The target is a halobacterial output domain-containing protein from Halobacteria, possibly a single domain of it.

Target sequence: MSSLVVDRVVAAIADAEGKDPLDLDYALQDYIDADAIHQLAAHDGSSWTLQFEVPNHTVTVTGEGAVLVDGTKERVPSDD

Starting minibinder sequence: SKKVKKRLKILIAKLKKLLKIVETLNEEEKEEAKEELESISREIQRLIASEEEPDLEERIIGDQYYYLFGTISRLLNQ

Predicted structure:
Amino acid sequence: MSSLVVDRVVAAIADAEGKDPLDLDYALQDYIDADAIHQLAAHDGSSWTLQFEVPNHTVTVTGEGAVLVDGTKERVPSDD
Amino acid sequence: SKKVKKRLKILIAKLKKLLKIVETLNEEEKEEAKEELESISREIQRLIASEEEPDLEERIIGDQYYYLFGTISRLLNQ
């Protein structure tokens, strides 16, 4: 129901930069519309791929829920 | 506007504090945190919607909100 993909995208970019997700110095929404990501995520289980660029990285999001930065798969965030 | 930005920063600080403790909450405390998260979320969204031309700092705060909201929501619902 609710899409949480944007939080994983921010986390993946920050991990690639060796930064805390809260310390990024640019706005993701300047490079991709968060509403567009949410609309795509509403088609979960579909075989879609979204790729876009931010400063210094290429981000890929898939309909299966994978997030890759520069072709490297995001590690699952620790939730405990 | 300076007033909106200041309020947004206060609300973001509340979310940061919630994130720091979310993994220590018991089930009753998690339900209270969900209500707090929703209340803060509504105010942030209202404030962002009130800005016709947000500056870069406000747009960065918006991304911080998405990260904090998504992460806290995931941790509260597992």

Every structure and every effect on binding described here is computed rather than measured.

## Trial 1: Positions 23, 59 and 70

The starting binder, the first incumbent, receives E23->Q + R59->E + G70->Y. On its helix 3, R59 forms a salt bridge with target D30 and a backbone hydrogen bond to target Q29, while G70 grazes target L4 and D7. E23, on helix 1, has no lasting contact.

Per the model, these substitutions probably lower affinity, and they are dropped. No reliable bound arrangement emerges. Glutamate may be repelled by D30, and tyrosine may not fit where glycine sat.

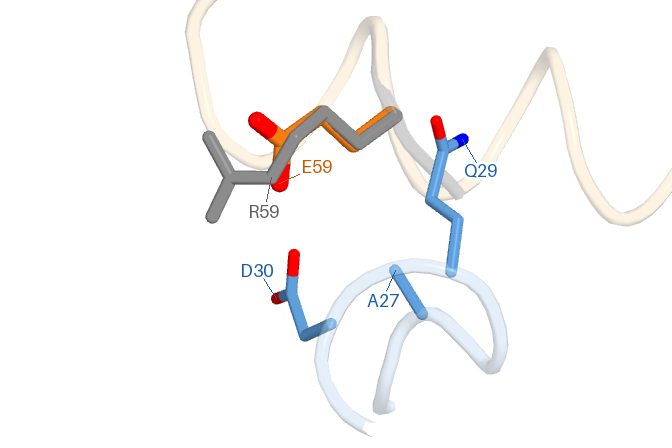
R59->E overlaid on the incumbent's pose near target A27, Q29 and D30, with the old side chain gray, the new one orange and target residues blue. Only one of the repeated predictions is pictured each time, with dashes for its possible hydrogen bonds; the discussion ignores those that don't recur across predictions.

## Trial 2: Positions 59 and 63

R59->I + D63->L makes two charged residues of helix 3 hydrophobic. R59 pairs with target D30, while D63 rests against target A27 and L28 and hydrogen-bonds to the L28 backbone.

Were the binder to take on this pair, the predicted result would be weaker binding, so the incumbent stays. The variant's placement is uncertain, plausibly because neither new side chain can replace those polar interactions.

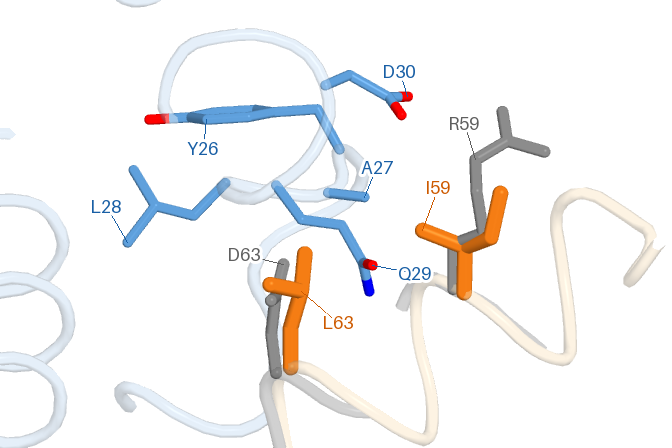
R59->I + D63->L overlaid on the incumbent's pose beside target A27, L28 and D30.

## Trial 3: Positions 23, 56, 63 and 67

In E23->R + L56->F + D63->L + Y67->I, the helix 3 residue Y67 gives up a ring that lies against target V10, P21 and L22. On the same helix, L56 skims target A27 and D30, and D63 bonds to target L28. E23 is outside the interface.

In this model, the set appears to leave the binder worse at binding, and it is discarded. No dependable complex forms. Loss of the ring's broad surface or of the hydrogen bond could be responsible.

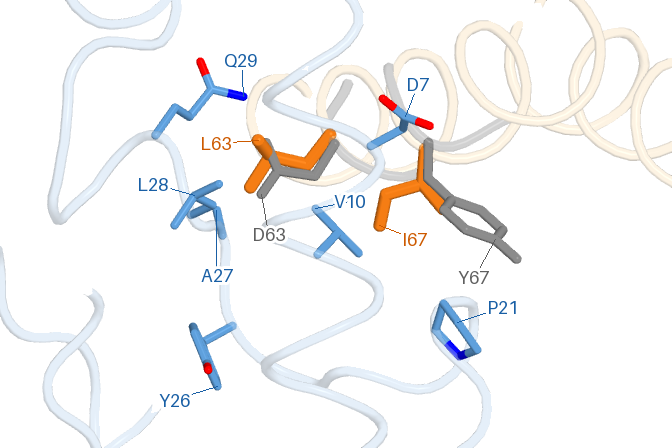
D63->L + Y67->I overlaid on the incumbent's pose near target V10, P21 and L28.

## Trial 4: Positions 56, 67 and 75

The binder's helix 3 is changed by L56->P + Y67->A + L75->F. Y67 covers target V10, P21 and L22, whereas L56 makes only glancing contact and L75 nothing steady.

What follows is a predicted impairment of binding, and the incumbent stands. The new contacts cannot be assigned. Alanine presumably leaves the hydrophobic patch uncovered, and proline may also disturb the helix.

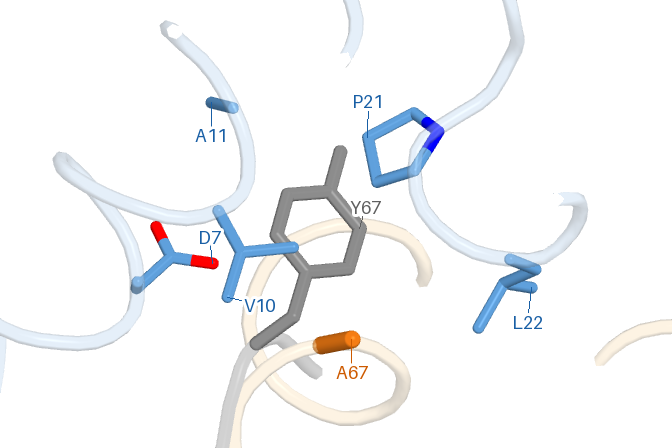
Y67->A with target V10, A11, P21 and L22.

## Trial 5: Positions 67, 70 and 73

Y67->L + G70->Y + S73->W redistributes aromatic bulk along helix 3. Y67 occupies the patch around target V10, G70 lies near target L4 and D7, and S73 has no regular partner.

Against the incumbent, the variant likely loses on predicted binding and is set aside. It finds no well-defined position. Leucine may be a poor stand-in for the ring, or the added bulk may crowd the target.

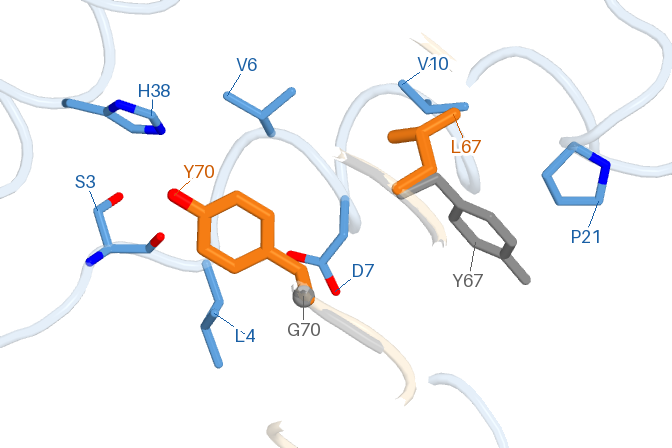
Y67->L + G70->Y overlaid on the incumbent's pose near target L4, D7, V10 and P21.

## Trial 6: Positions 62, 63 and 69

G62->R + D63->N + F69->W also falls on helix 3. G62 brushes target Q29, D63 bonds to the backbone of target L28, and F69 makes no sustained contact.

Per the model, the trio probably boosts affinity greatly, and the variant becomes the incumbent. N63 hydrogen-bonds to the backbone of both target Y26 and L28 while resting against A27. W69 reaches target L4, and R62 has no steady partner. Unlike aspartate, asparagine both donates and accepts hydrogen bonds, which suits exposed loop backbone, and the added net positive charge may suit this acidic target. No single substitution can be credited.

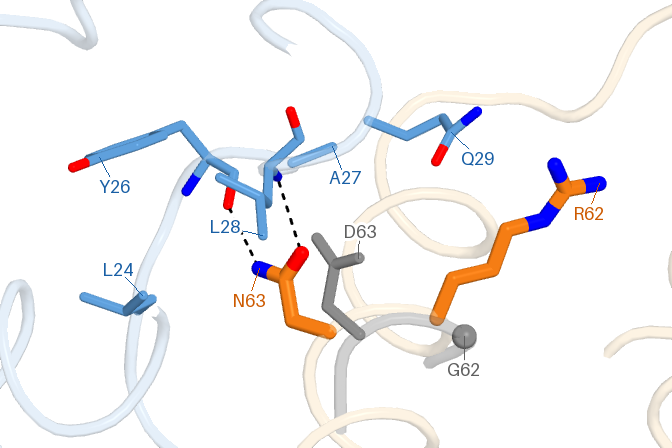
G62->R + D63->N beside target Y26, A27, L28 and Q29.

## Trial 7: Positions 66 and 74

Y66->E + R74->T replaces two large helix 3 residues. Y66 leans on target V6 and A34 and hydrogen-bonds to Q29, while R74 now only grazes target D7.

Were the binder to adopt both, the expected result would be improved binding, and both are carried forward. E66 keeps the V6 contact and hydrogen-bonds to target H38, and T74 lightly meets target L4. Binder R62 also gains a salt bridge with target D35, perhaps because removing the ring, one helical turn away, gives it room.

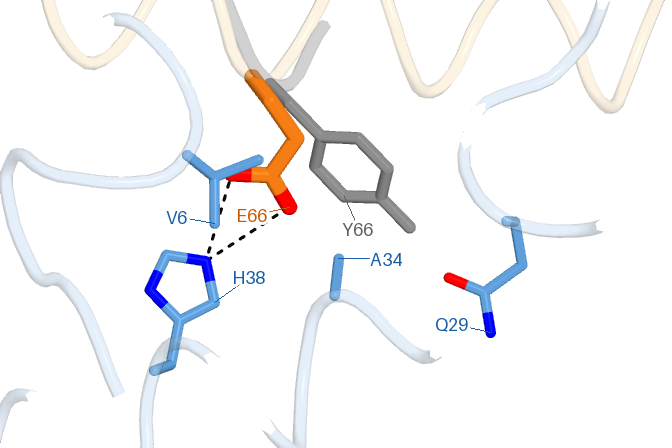
Y66->E among target V6, Q29, A34 and H38.

## Trial 8: Positions 22, 35 and 52

V22->A + E35->K + E52->P alters the binder's helix 1, helix 2 and a loop, respectively. None of these residues steadily touches the target.

In this model, the combination appears to leave the binder far worse at binding, and it is rejected. The new residues also stay clear of the target, yet the bridge from binder R62 to target D35 disappears. The effect is presumably indirect.

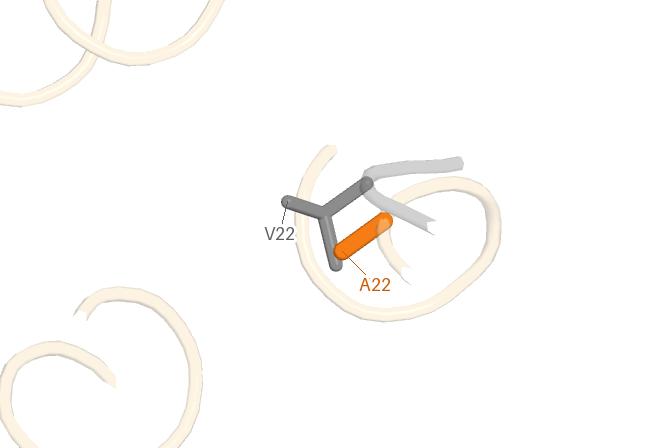
V22->A, with no target residue close enough to be drawn.

## Trial 9: Positions 22 and 48

The binder is changed by V22->A + I48->Y, on helices 1 and 2, where neither residue has a persistent target contact.

What follows for computed binding is enhancement, and both substitutions join the incumbent. Neither A22 nor Y48 engages the target, so contacts do not explain the gain. V22->A has now accompanied both a loss and a gain, a caution against judging one substitution by its group.

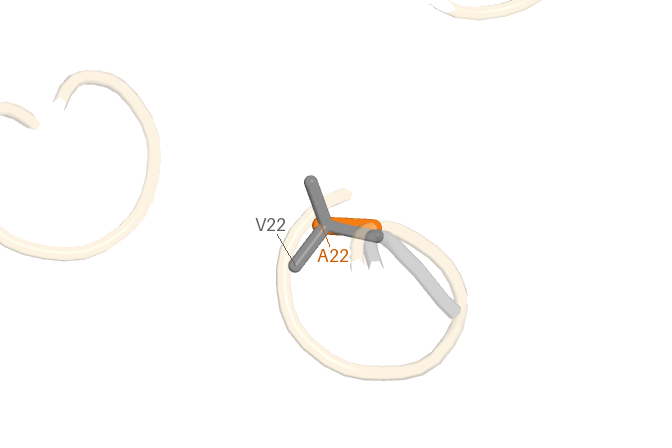
V22->A, with no target residue within drawing range.

## Trial 10: Positions 62 and 64

R62->E + Q64->Y changes two polar residues on helix 3. R62 bridges to target D35 and hydrogen-bonds to Q29. Q64 lies against target L22 and bonds to its backbone.

Against the incumbent, the pair likely loses heavily on predicted binding and is not kept. The model cannot place it reliably. Glutamate would face a like charge at D35, and tyrosine probably cannot reproduce glutamine's hydrogen-bond geometry.

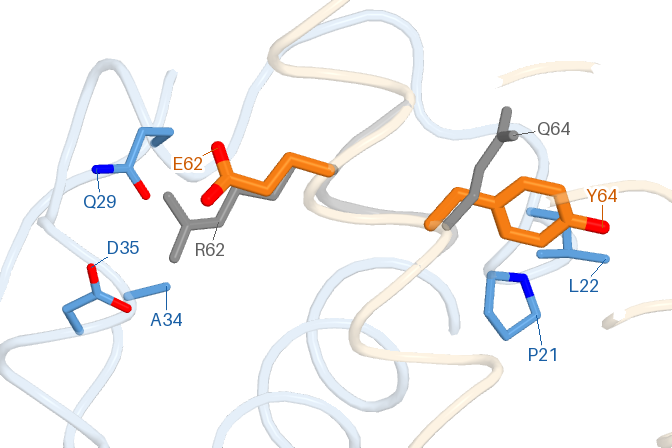
R62->E + Q64->Y overlaid on the incumbent's pose near target L22, Q29 and D35.

## Trial 11: Positions 59, 66 and 69

R59->E + E66->Y + W69->K runs along helix 3. R59 pairs with target D30, E66 meets target V6 and H38, and W69 now covers target S2, S3 and L4.

Per the model, the substitutions probably lower affinity sharply, and the incumbent remains. E59 rests against target Q29 without a salt bridge, Y66 contacts target V6 and A34 without the H38 bond, and K69 holds nothing steadily. Binder R62 also loses target D35. Any of these losses could contribute.

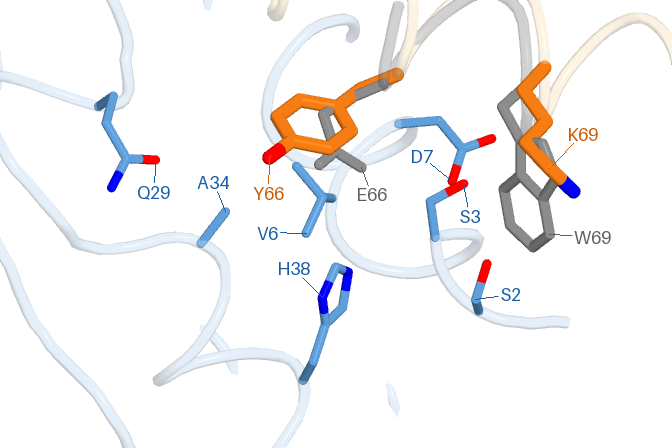
E66->Y + W69->K with target S2, S3, V6, A34 and H38.

## Trial 12: Positions 35, 45, 52 and 53

E35->K + Q45->M + E52->P + E53->P changes two residues on the binder's helix 2 and two in the following loop. Only Q45 reaches the target, brushing S2.

Were the binder to accept all four, modelled binding would improve, so the variant becomes the incumbent. M45 skims target D35, and the others make no stable contact. Removing three glutamates may ease repulsion from the acidic target, and prolines may stiffen the loop. However, E35->K + E52->P also featured in the large loss of trial 8, so any such benefit depends on context.

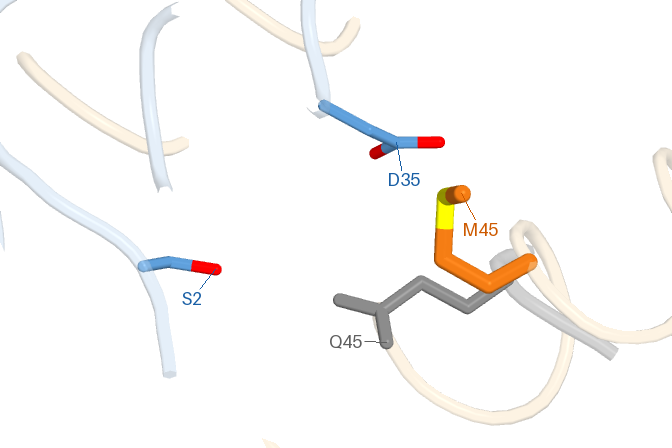
Q45->M with target S2 and D35.

## Trial 13: Positions 59, 63 and 66

R59->A + N63->A + E66->K replaces the helix 3 partners of target D30, the Y26 and L28 backbone, and V6 and H38, respectively.

In this model, the binder appears much worse at binding afterward, and the set is abandoned. No trustworthy bound structure remains. The likely cause is the removal of several polar links together, since alanine's side chain forms neither salt bridges nor hydrogen bonds.

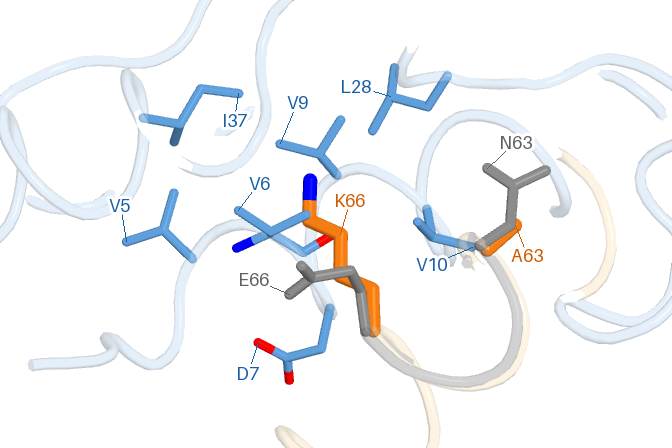
N63->A + E66->K overlaid on the incumbent's pose near target V6, V10 and L28.

## Trial 14: Positions 16, 63, 70 and 73

K16->Y + N63->Y + G70->E + S73->L spans helices 1 and 3. N63 bonds to the backbone of target Y26 and L28. The other contacts are faint: K16 with target L22, G70 with target L4 and D7, and S73 with target L4.

What follows for predicted binding is severe impairment, leaving the incumbent in place. The variant has no settled orientation. Tyrosine may be too large for the asparagine site, and E70 would bring a negative charge near target D7.

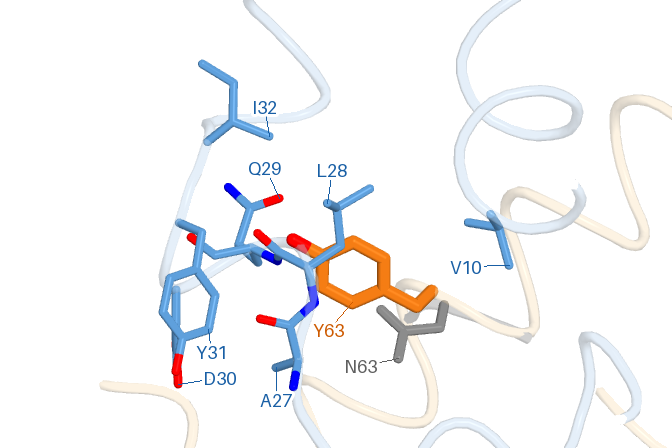
N63->Y overlaid on the incumbent's pose beside target A27, L28 and Q29.

## Trial 15: Positions 53 and 66

P53->H + E66->Y combines a change in the binder's loop, away from the target, with a reversion on helix 3, where E66 touches target V6 and bonds to H38.

Against the incumbent, the pair likely loses by a wide margin on computed binding and is dropped. H53 makes no lasting contact. Y66 meets target V6 and A34 and bonds to Q29, and binder R59 and N63 gain packing against target D30 and A27, respectively. However, the H38 bond and the bridge from binder R62 to target D35 vanish, as in trial 11. These seem to outweigh the added contacts, although losing the proline may also matter.

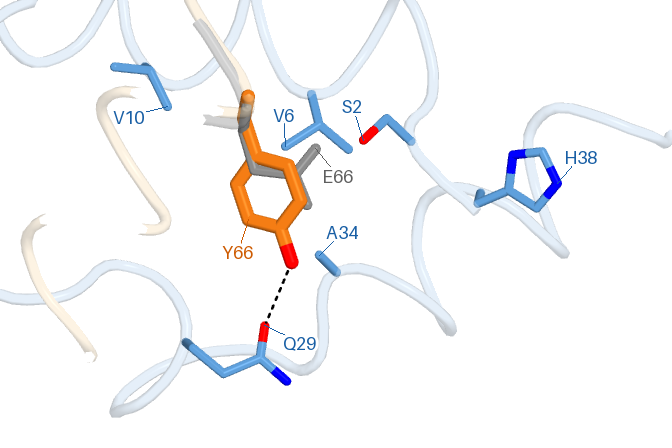
E66->Y among target V6, Q29, A34 and H38.

## Trial 16: Positions 59, 60, 62 and 63

R59->Y + I60->W + R62->I + N63->I makes the early part of helix 3 more hydrophobic. The arginines pair with target D30 and D35, I60 lies along target D25, Y26 and A27, and N63 bonds to that loop's backbone.

Per the model, the set probably lowers affinity greatly, and it is rejected. No credible complex is found. Hydrophobic bulk apparently cannot replace charge pairing and backbone hydrogen bonds here.

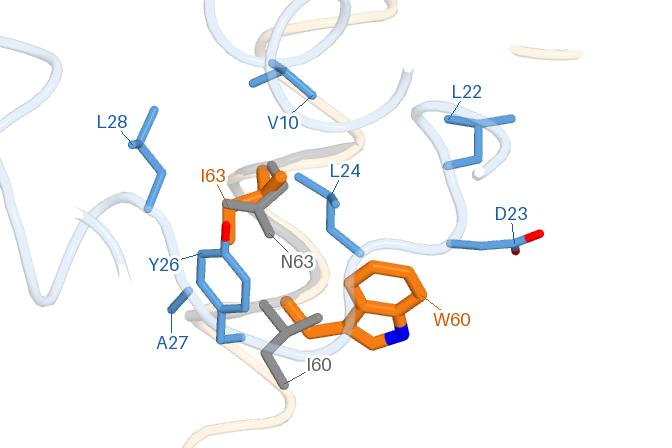
I60->W + N63->I overlaid on the incumbent's pose near target Y26, A27 and L28.

## What the target favors

The best design is the incumbent from trial 12, predicted to bind far better than the start, with a confidently modelled interface. It carries V22->A + E35->K + Q45->M + I48->Y + E52->P + E53->P + G62->R + D63->N + Y66->E + F69->W + R74->T.

Final sequence: SKKVKKRLKILIAKLKKLLKIAETLNEEEKEEAKKELESISREIMRLYASEPPPDLEERIIRNQYEYLWGTISTLLNQ

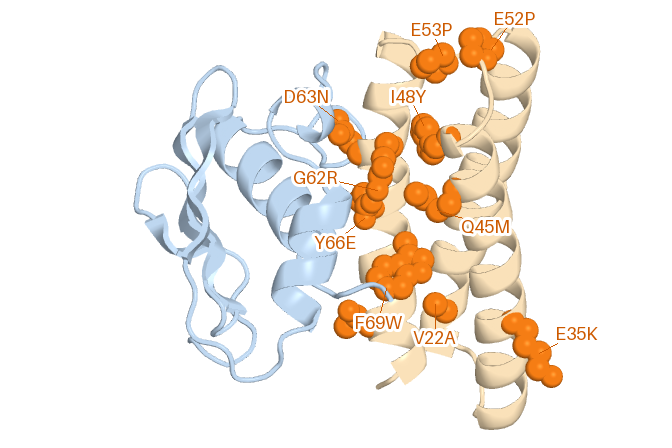
The final complex, with the target pale blue, the binder pale orange and side chains that differ from the start as orange spheres.

The predictions favor an interface carried by the binder's helix 3, although every preference is inferred from grouped substitutions. For polar contacts, they favor arginines at 59 and 62 opposite target D30 and D35, and glutamate at 66 beside target V6 and H38. Amides suit the target's exposed backbone, with asparagine at 63 for Y26 and L28 and glutamine at 64 for L22.

For packing, they favor isoleucine at 60 along target D25 to A27, tyrosine at 67 over target V10, A11, P21 and L22, leucine at 68 against target L22, and tryptophan at 69 across target S2 to L4.

They disfavor acids at 59 or 62, hydrophobic or aromatic residues at 63, a return to tyrosine at 66, smaller aliphatic residues at 67, and large side chains in place of glycine at 70. Substitutions away from the interface can move predicted binding either way and are best judged in combination.